Side-chain edits in a minibinder against a bacterial NYN domain-containing protein

The binder covered a surface of the NYN domain-containing protein formed by part of a helix, several strands and the neighbouring loops. The starting design was a 66-residue minibinder with two helices.

Target sequence: MATLWIIDAYNFIRQSRRFSELEAHDGPRGRRAALEWLGKFTAKTGERVSVVFDAYSGLHDKMLEERYRGLTVFSSRGGYTADEEIIAMVKQNRERAVVISSDRAILEAAIKAGASILKSDEFERELAKILQEEPSDKGDEEIQARARRRRTKGRAFQPPKEKKKALALLRKYQ

Starting binder sequence: MFFDEDDYINMALGFLFEYDWTMRKIDEMERSGDYDEEDLRRLRRNAERYAYYFRKYRREAERARQ

Modelled complex:
Amino acid sequence: MATLWIIDAYNFIRQSRRFSELEAHDGPRGRRAALEWLGKFTAKTGERVSVVFDAYSGLHDKMLEERYRGLTVFSSRGGYTADEEIIAMVKQNRERAVVISSDRAILEAAIKAGASILKSDEFERELAKILQEEPSDKGDEEIQARARRRRTKGRAFQPPKEKKKALALLRKYQ
Amino acid sequence: MFFDEDDYINMALGFLFEYDWTMRKIDEMERSGDYDEEDLRRLRRNAERYAYYFRKYRREAERARQ
């Protein structure tokens, strides 16, 4: 079966300067903009993308699952978090799953279940290249510069092989 | 002239995001402890309205799916 990209929506938006700034001014607009942007990725590549949001208690009695602009948008059921839903999806898809989040607990659980991972800011940077856009944040360059300075420390900075697989999958569109 | 399933899903997601935003605002105000009770009541009424339209347009989307 084809790869399934699982986006921790709140984390992705919060980690993005562009979308977090839009959310700070007009929250609904920031979330819509993020979905529209992710929709461009699905349209260009045909990749399967699921976007997972938390739900507040009582809003709906079943997990929401809707197709939108080539995405599948999930909103967790009351009493369940986005984290719990993401982990369930990972367990169903295992090595076919790629989880997008910068939450260490989610990434570690995803790796344990056999999925690939990529941090939200790294995913955004790779998608910007695929969509032929300028980098969204100069802070990403500073983060990478700091990582380069640390690489003389050895294996503590080596990316997991599950991250290498995720990057390889994206870079074929570049 | 007629709305299709995708139109209704777009409307429902819009109200979901309005609901989430409003509930986060309410949570922030309650955590601060420094808020106008009238403003909080207004936000709660708005959240109820957004939840209503979210459910309405989800039902319309399901109906259009046929």
């Amino acid at each position: 079966m084809a790869t399934l990209w699982i986006i921790d929506a709140y984390n992705f938006i919060r980690q993005s300067r562009r979308f977090s700034e839009l959310e700070a001014h007009d929250g609904p607009r920031g979330r819509r903009a993020a979905l529209e942007w992710l929709g461009k990725f699905t349209a260009k590549t045909g990749e399967r993308v699921s976007v997972v949001f938390d739900a507040y208690s009582g809003l709906h009695d079943k997990m929401l699952e809707e197709r939108y602009r080539g995405l599948t948008v999930f909103s967790s059921r009351g009493g369940y978090t986005a984290d719990e839903e993401i982990i369930a999806m990972v367990k169903q898809n295992r090595e076919r799953a790629v989880v997008i989040s910068s939450d260490r607990a989610i990434l570690e659980a995803a790796i344990k279940a056999g999925a690939s991972i990529l941090k939200s800011d790294e995913f955004e940077r790779e998608l910007a290249k695929i969509l032929q856009e300028e980098p969204s944040d100069k802070g990403d360059e500073e983060i990478q510069a700091r990582a380069r300075r640390r690489r003389t420390k050895g294996r503590a900075f080596q990316p997991p092989k599950e991250k290498k697989k995720a990057l390889a999958l994206l870079r074929k569109y570049q | 002239m007629f709305f299709d399933e995708d139109d209704y899903i777009n409307m429902a997601l819009g109200f979901l995001f309005e609901y989430d935003w409003t509930m986060r605002k309410i949570d922030e105000m309650e955590r601060s402890g420094d808020y106008d009770e009238e403003d909080l009541r207004r936000l709660r009424r708005n959240a109820e309205r957004y939840a209503y339209y979210f459910r309405k347009y989800r039902r319309e989307a399901e109906r259009a799916r046929q």

All structures and effects came from computation, not from experiment. Each step was applied to, and compared with, the best design so far, called the incumbent. Edited positions belong to the binder, and their contact partners to the target.

Step 1 changed I to L at position 9 and D to E at position 20, both in the first helix. I9 had packed against target E66 and Y68, while D20 had touched Y56 and formed a salt bridge with R31. The pair was predicted to destabilize the complex and was dropped. No reliable pose emerged. Both edits preserved chemical character, so shape or reach may have mattered.

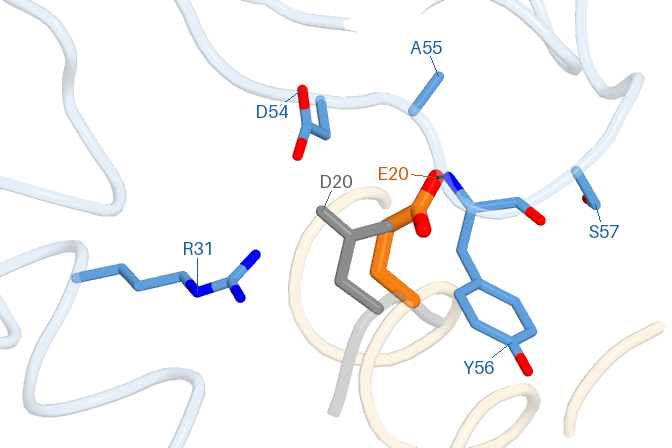
D to E at position 20 near target R31 and Y56, with the old side chain gray, the new one orange and target residues blue. Throughout, dashed lines are the polar contacts of just the one model drawn; the text counts only contacts that most of the models share.

Step 2 changed E to K at position 18, where the glutamate lay against target P28. The calculation was essentially indifferent, and the incumbent stayed. Lysine touched the same proline, suggesting that this contact depended little on charge.

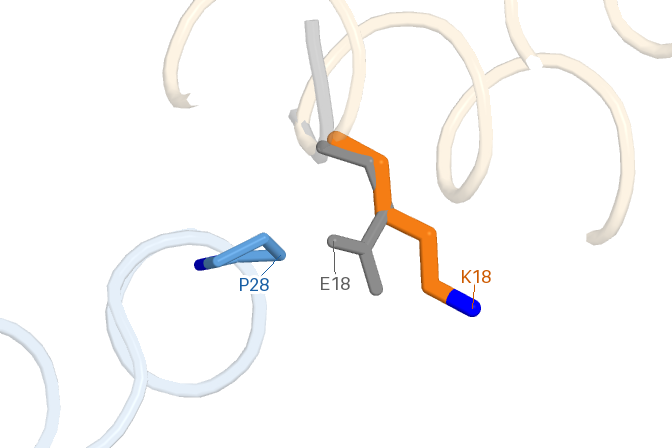
E to K at position 18, beside target P28.

Step 3 changed L to M at position 16, a first-helix site that only grazed target L59 and S75. This was expected to enhance affinity and gave a new incumbent. Methionine packed against S75, probably because its long, flexible chain reached further. Elsewhere, binder F17 lost contact with R32, and binder R58 traded its salt bridge with E66 for a hydrogen bond to the M63 backbone.

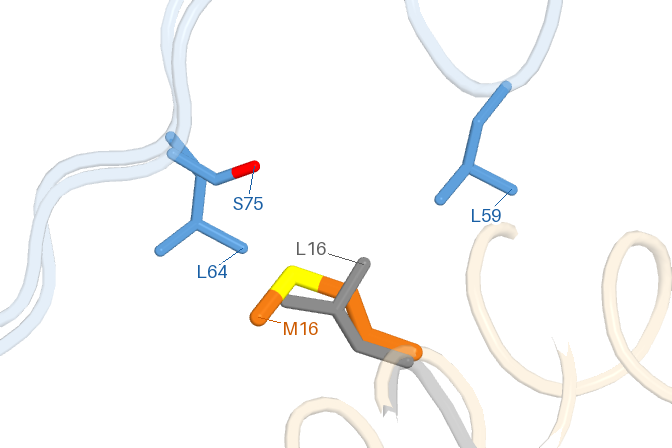
L to M at position 16, with target L59, L64 and S75.

Step 4 changed I to D at position 9 and F to L at position 17. I9 had rested on target E66 and Y68, and F17, in the first helix, on P28, R31, L35 and F53. The calculation strongly disfavored the variant, which had no dependable pose. An acid next to E66 and a smaller residue in the site of F17 were both plausible causes.

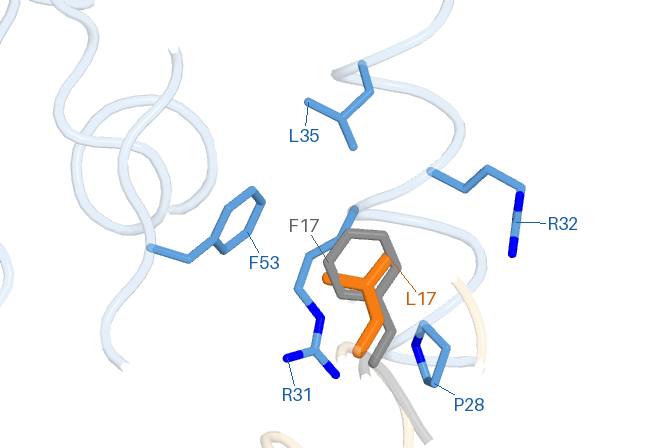
F to L at position 17, among target P28, R31, L35 and F53.

Step 5 changed F to D at position 17, removing the same ring, and E to D at position 62, a second-helix site without lasting target contact. A large reduction in affinity was expected, and the binder could not be placed with confidence. A charge among the nonpolar P28, L35 and F53 seemed the likelier cause, though it was not tested alone.

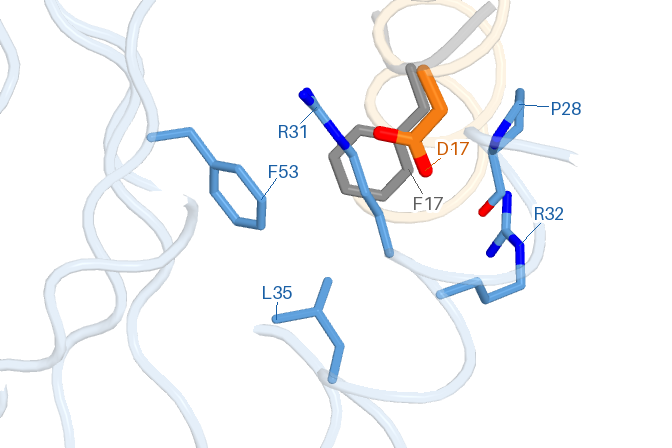
F to D at position 17, overlaid on the earlier pose near target P28, L35 and F53.

Step 6 changed M to P at position 1, at the N-terminus, and D to E at position 6, early in the first helix. Neither had touched the target consistently. Together they were predicted to stabilize the complex, and both were kept. P1 made no steady contact, but E6 packed on target Y68 and hydrogen-bonded to the R69 backbone. Binder M16 also gained contact with L59, while binder R58 lost its bond to M63. Glutamate's extra reach may have helped, although the edits were not separated.

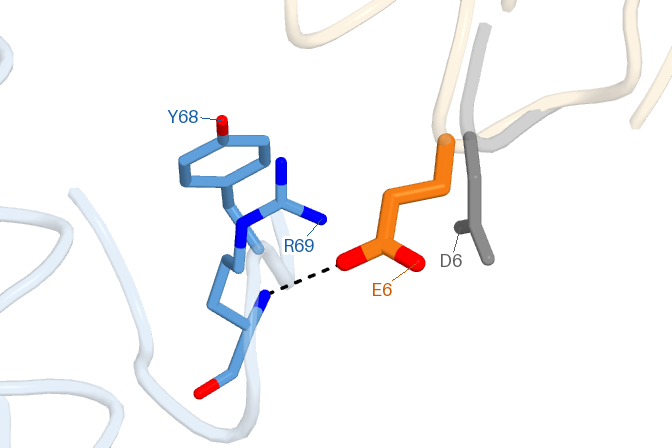
D to E at position 6, beside target Y68 and R69.

Step 7 changed R to M at position 58, where the second helix leaned on target L64. The edit was disfavored by the calculation. Methionine packed against both L64 and E66, so the cost presumably came from losing a positive charge near the acidic E66.

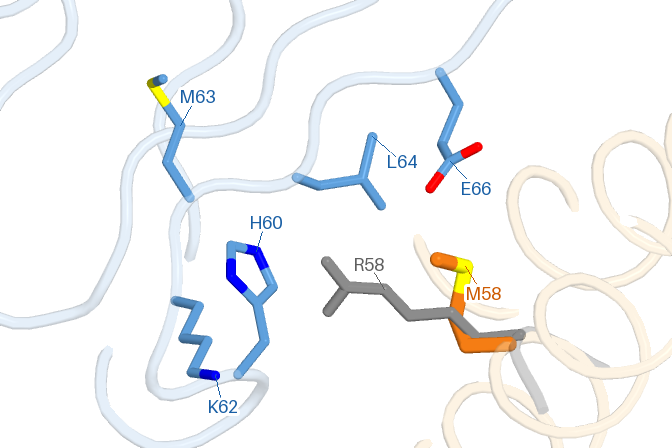
R to M at position 58, near target L64 and E66.

Step 8 changed M to I at position 16, which had been touching target L59 and S75. A marked destabilization of the complex was predicted. Isoleucine kept L59 but lost S75. Binder N10 also lost a backbone hydrogen bond with R32, while binder D20 gained a bond to the Y56 backbone. A shorter chain, branched close to the helix, apparently fitted poorly.

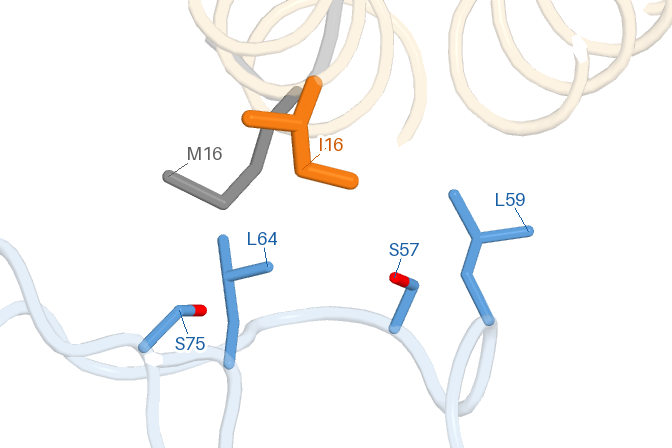
M to I at position 16, with target L59 and S75.

Step 9 changed F to Y at position 17, in its site among target P28, R31, L35 and F53. This edit alone was expected to reduce affinity sharply and left no credible pose. Tyrosine adds only a hydroxyl, which suggested that the site lacked room or a polar partner for it.

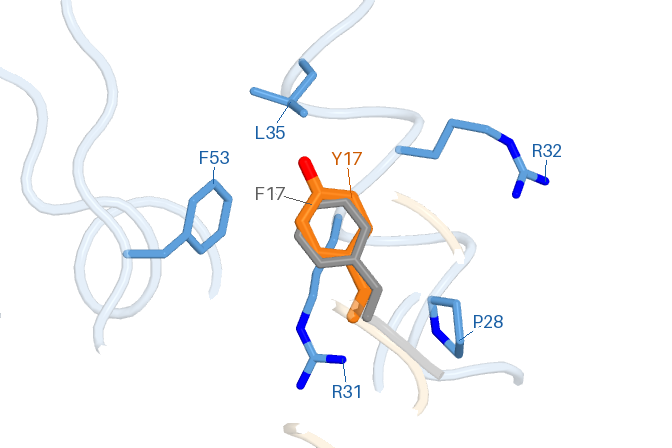
Target P28, R31, L35 and F53 around F to Y at position 17.

Step 10 changed I to L at position 9 and R to I at position 65. I9 had contacted target E66 and Y68, and R65, near the end of the second helix, had formed a salt bridge with E66. The combination was heavily disfavored by the calculation. L9 retained only E66, and I65 had no steady partner. Binder N10 lost a hydrogen bond to R32, and binder R58 left L64. Weaker packing and the lost charge pair could both have contributed.

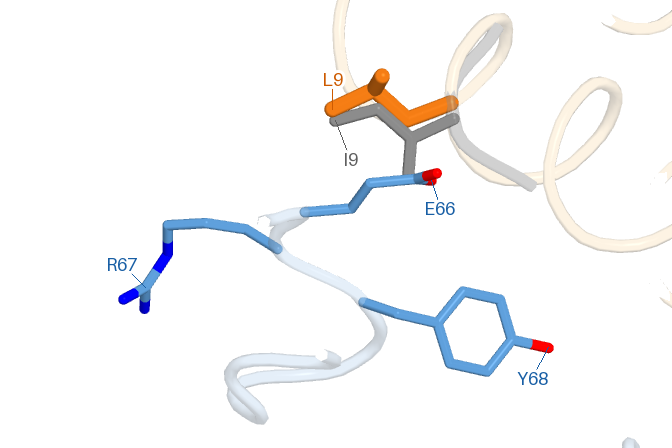
I to L at position 9, beside target E66 and Y68.

Step 11 changed E to R at position 6, which had engaged target Y68 and the R69 backbone, and M to A at position 16, which had met L59 and S75. The complex was predicted to be greatly destabilized, and its pose was uncertain. Arginine may have been repelled by R69, and alanine was probably too short to replace methionine.

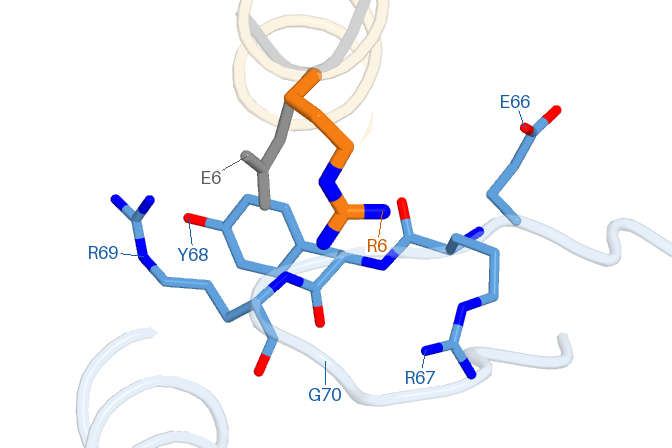
E to R at position 6, overlaid on the earlier pose near target Y68 and R69.

Step 12 changed L to A at position 13 and F to M at position 17. L13 had packed on target Y68, one helical turn from the contacts of F17 with P28, R31, L35 and F53. Expected affinity fell steeply, and no trustworthy pose was found. Shrinking neighbouring hydrophobic residues likely left the interface underfilled.

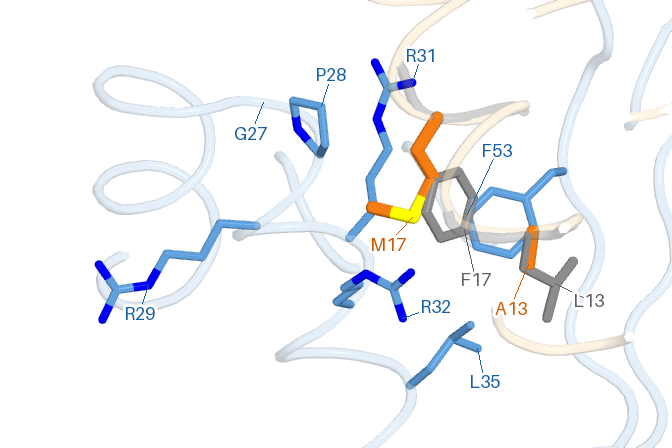
F to M at position 17 and L to A at position 13, overlaid on the earlier pose with target P28, R31, L35 and F53.

Step 13 changed I to V at position 9 and N to G at position 10. I9 had packed on target E66 and Y68, while N10 had touched Y68 and hydrogen-bonded to both Y68 and R32. The calculation favored the pair, which became the incumbent. V9 kept the contacts of isoleucine, G10 kept only a backbone hydrogen bond with R32, and binder E6 gained a salt bridge with R69. Smaller side chains may have let the helix settle more comfortably, but neither edit could be credited alone.

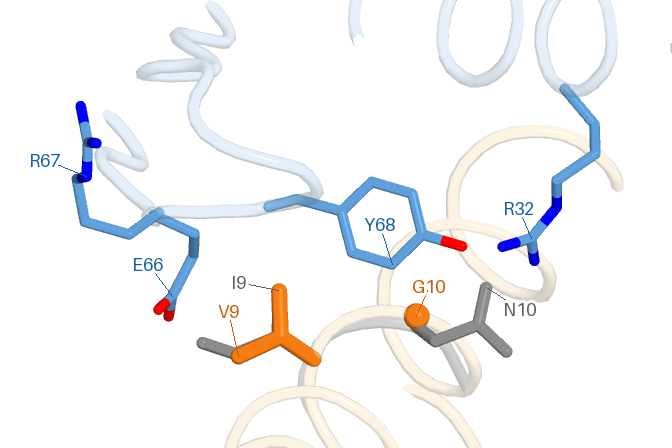
I to V at position 9 and N to G at position 10, with target R32, E66 and Y68.

Step 14 changed E to W at position 6 and R to L at position 24. E6 had engaged target Y68 and R69, and R24, later in the first helix, had packed on Y56. The edits were predicted to destabilize the complex. W6 made no steady contact and L24 merely brushed R31, so the added hydrophobic bulk apparently failed to replace the lost interactions.

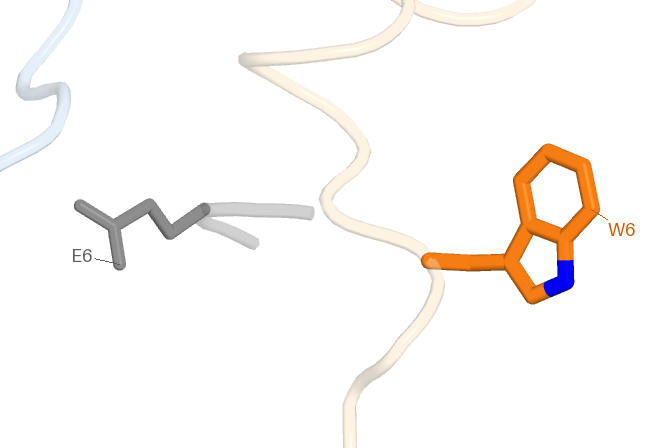
E to W at position 6, with the old binder overlaid on the new pose and no target residue near enough to draw.

Step 15 changed R to M at position 24, against target Y56, and R to Q at position 65, which had paired with E66. This was expected to reduce affinity. M24 only skimmed R31 and Y56, and Q65 had no lasting partner. Either the looser packing or the missing salt bridge might have been responsible.

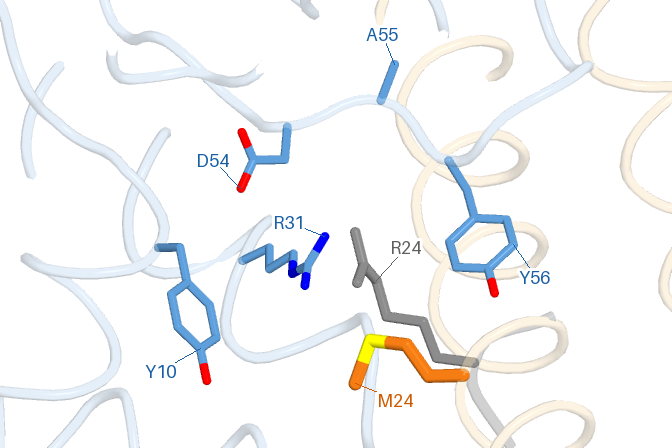
R to M at position 24, near target R31 and Y56.

Step 16 changed V to Y at position 9, against target E66 and Y68, and G to Y at position 10, whose backbone had bonded to R32. The variant was strongly disfavored by the calculation. Y9 touched only E66, while binder Y10 packed on R32, E36 and Y68 and hydrogen-bonded to R32 and E36. However, binder L13 left Y68, and the salt bridges of binder E6 and R65 disappeared. The rings probably displaced the helix.

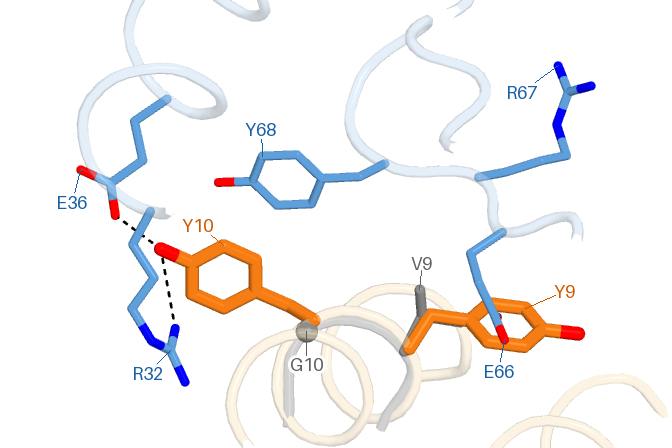
V to Y at position 9 and G to Y at position 10, with target R32, E36, E66 and Y68.

Step 17 changed F to E at position 17, amid target P28, R31, L35 and F53, and F to Y at position 54, where the second helix met L59, H60 and L64. Severe destabilization was predicted, with no convincing pose. Burying a charge at position 17 could have sufficed, leaving the effect of Y54 unresolved.

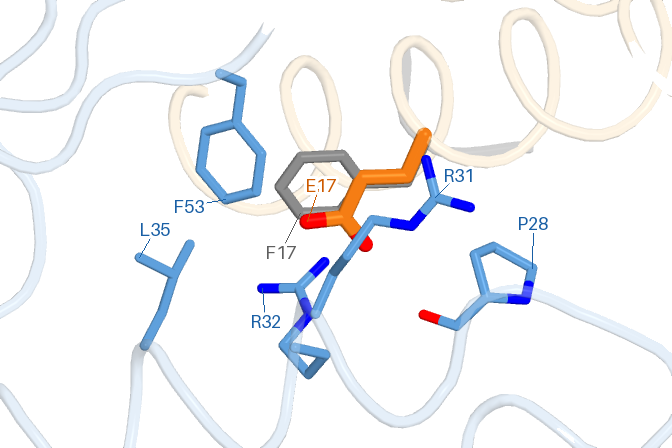
F to E at position 17, overlaid on the earlier pose near target P28, R31, L35 and F53.

Step 18 changed A to Q at position 51, a second-helix site in marginal contact with target L59. Expected affinity was about unchanged, and the edit was not kept. Glutamine packed on L59 and hydrogen-bonded to the G58 backbone; these contacts did not explain the lack of gain.

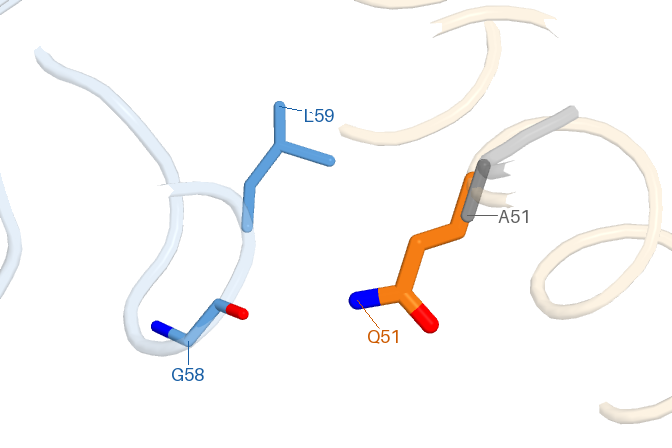
A to Q at position 51, beside target G58 and L59.

The best design overall came from step 13. It carried P1, E6, V9, G10 and M16, had a confidently modelled interface, and was strongly favored over the start by the calculation.

Final binder sequence: PFFDEEDYVGMALGFMFEYDWTMRKIDEMERSGDYDEEDLRRLRRNAERYAYYFRKYRREAERARQ

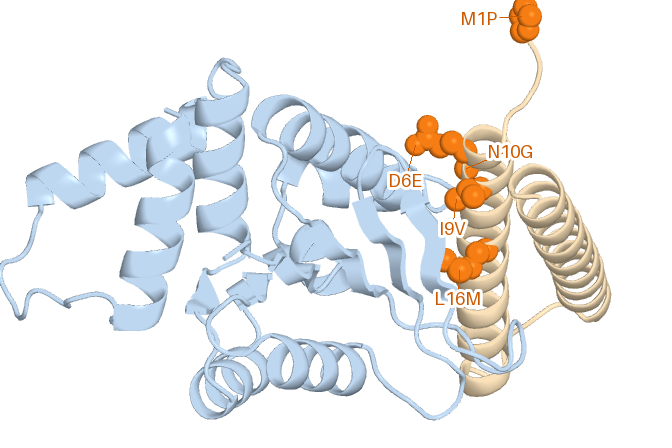
The final complex, with the target pale blue, the binder pale orange and side chains that differ from the start as orange spheres.

The predictions favored a hydrophobic centre, with phenylalanine at binder position 17 against target P28, R31, L35 and F53, and a long, unbranched methionine at 16 reaching L59 and S75. Every variant lacking F17 lost its pose, although only tyrosine was tested alone. Binder L13, on Y68 and V73, and F54, on L59, H60 and L64, extended this packing but were never edited singly.

Around that centre, the predictions favored small residues at positions 9 and 10 and complementary charges: binder E6 with target R69, D20 with R31, and R58 and R65 with E66. Binder Y19, M23, R24 and D27 surrounded target Y56, while positions 18 and 51 tolerated the edits tried. The calculation argued against replacing F17, shortening M16, placing large rings at 9 and 10, or giving up charge pairs for extra packing.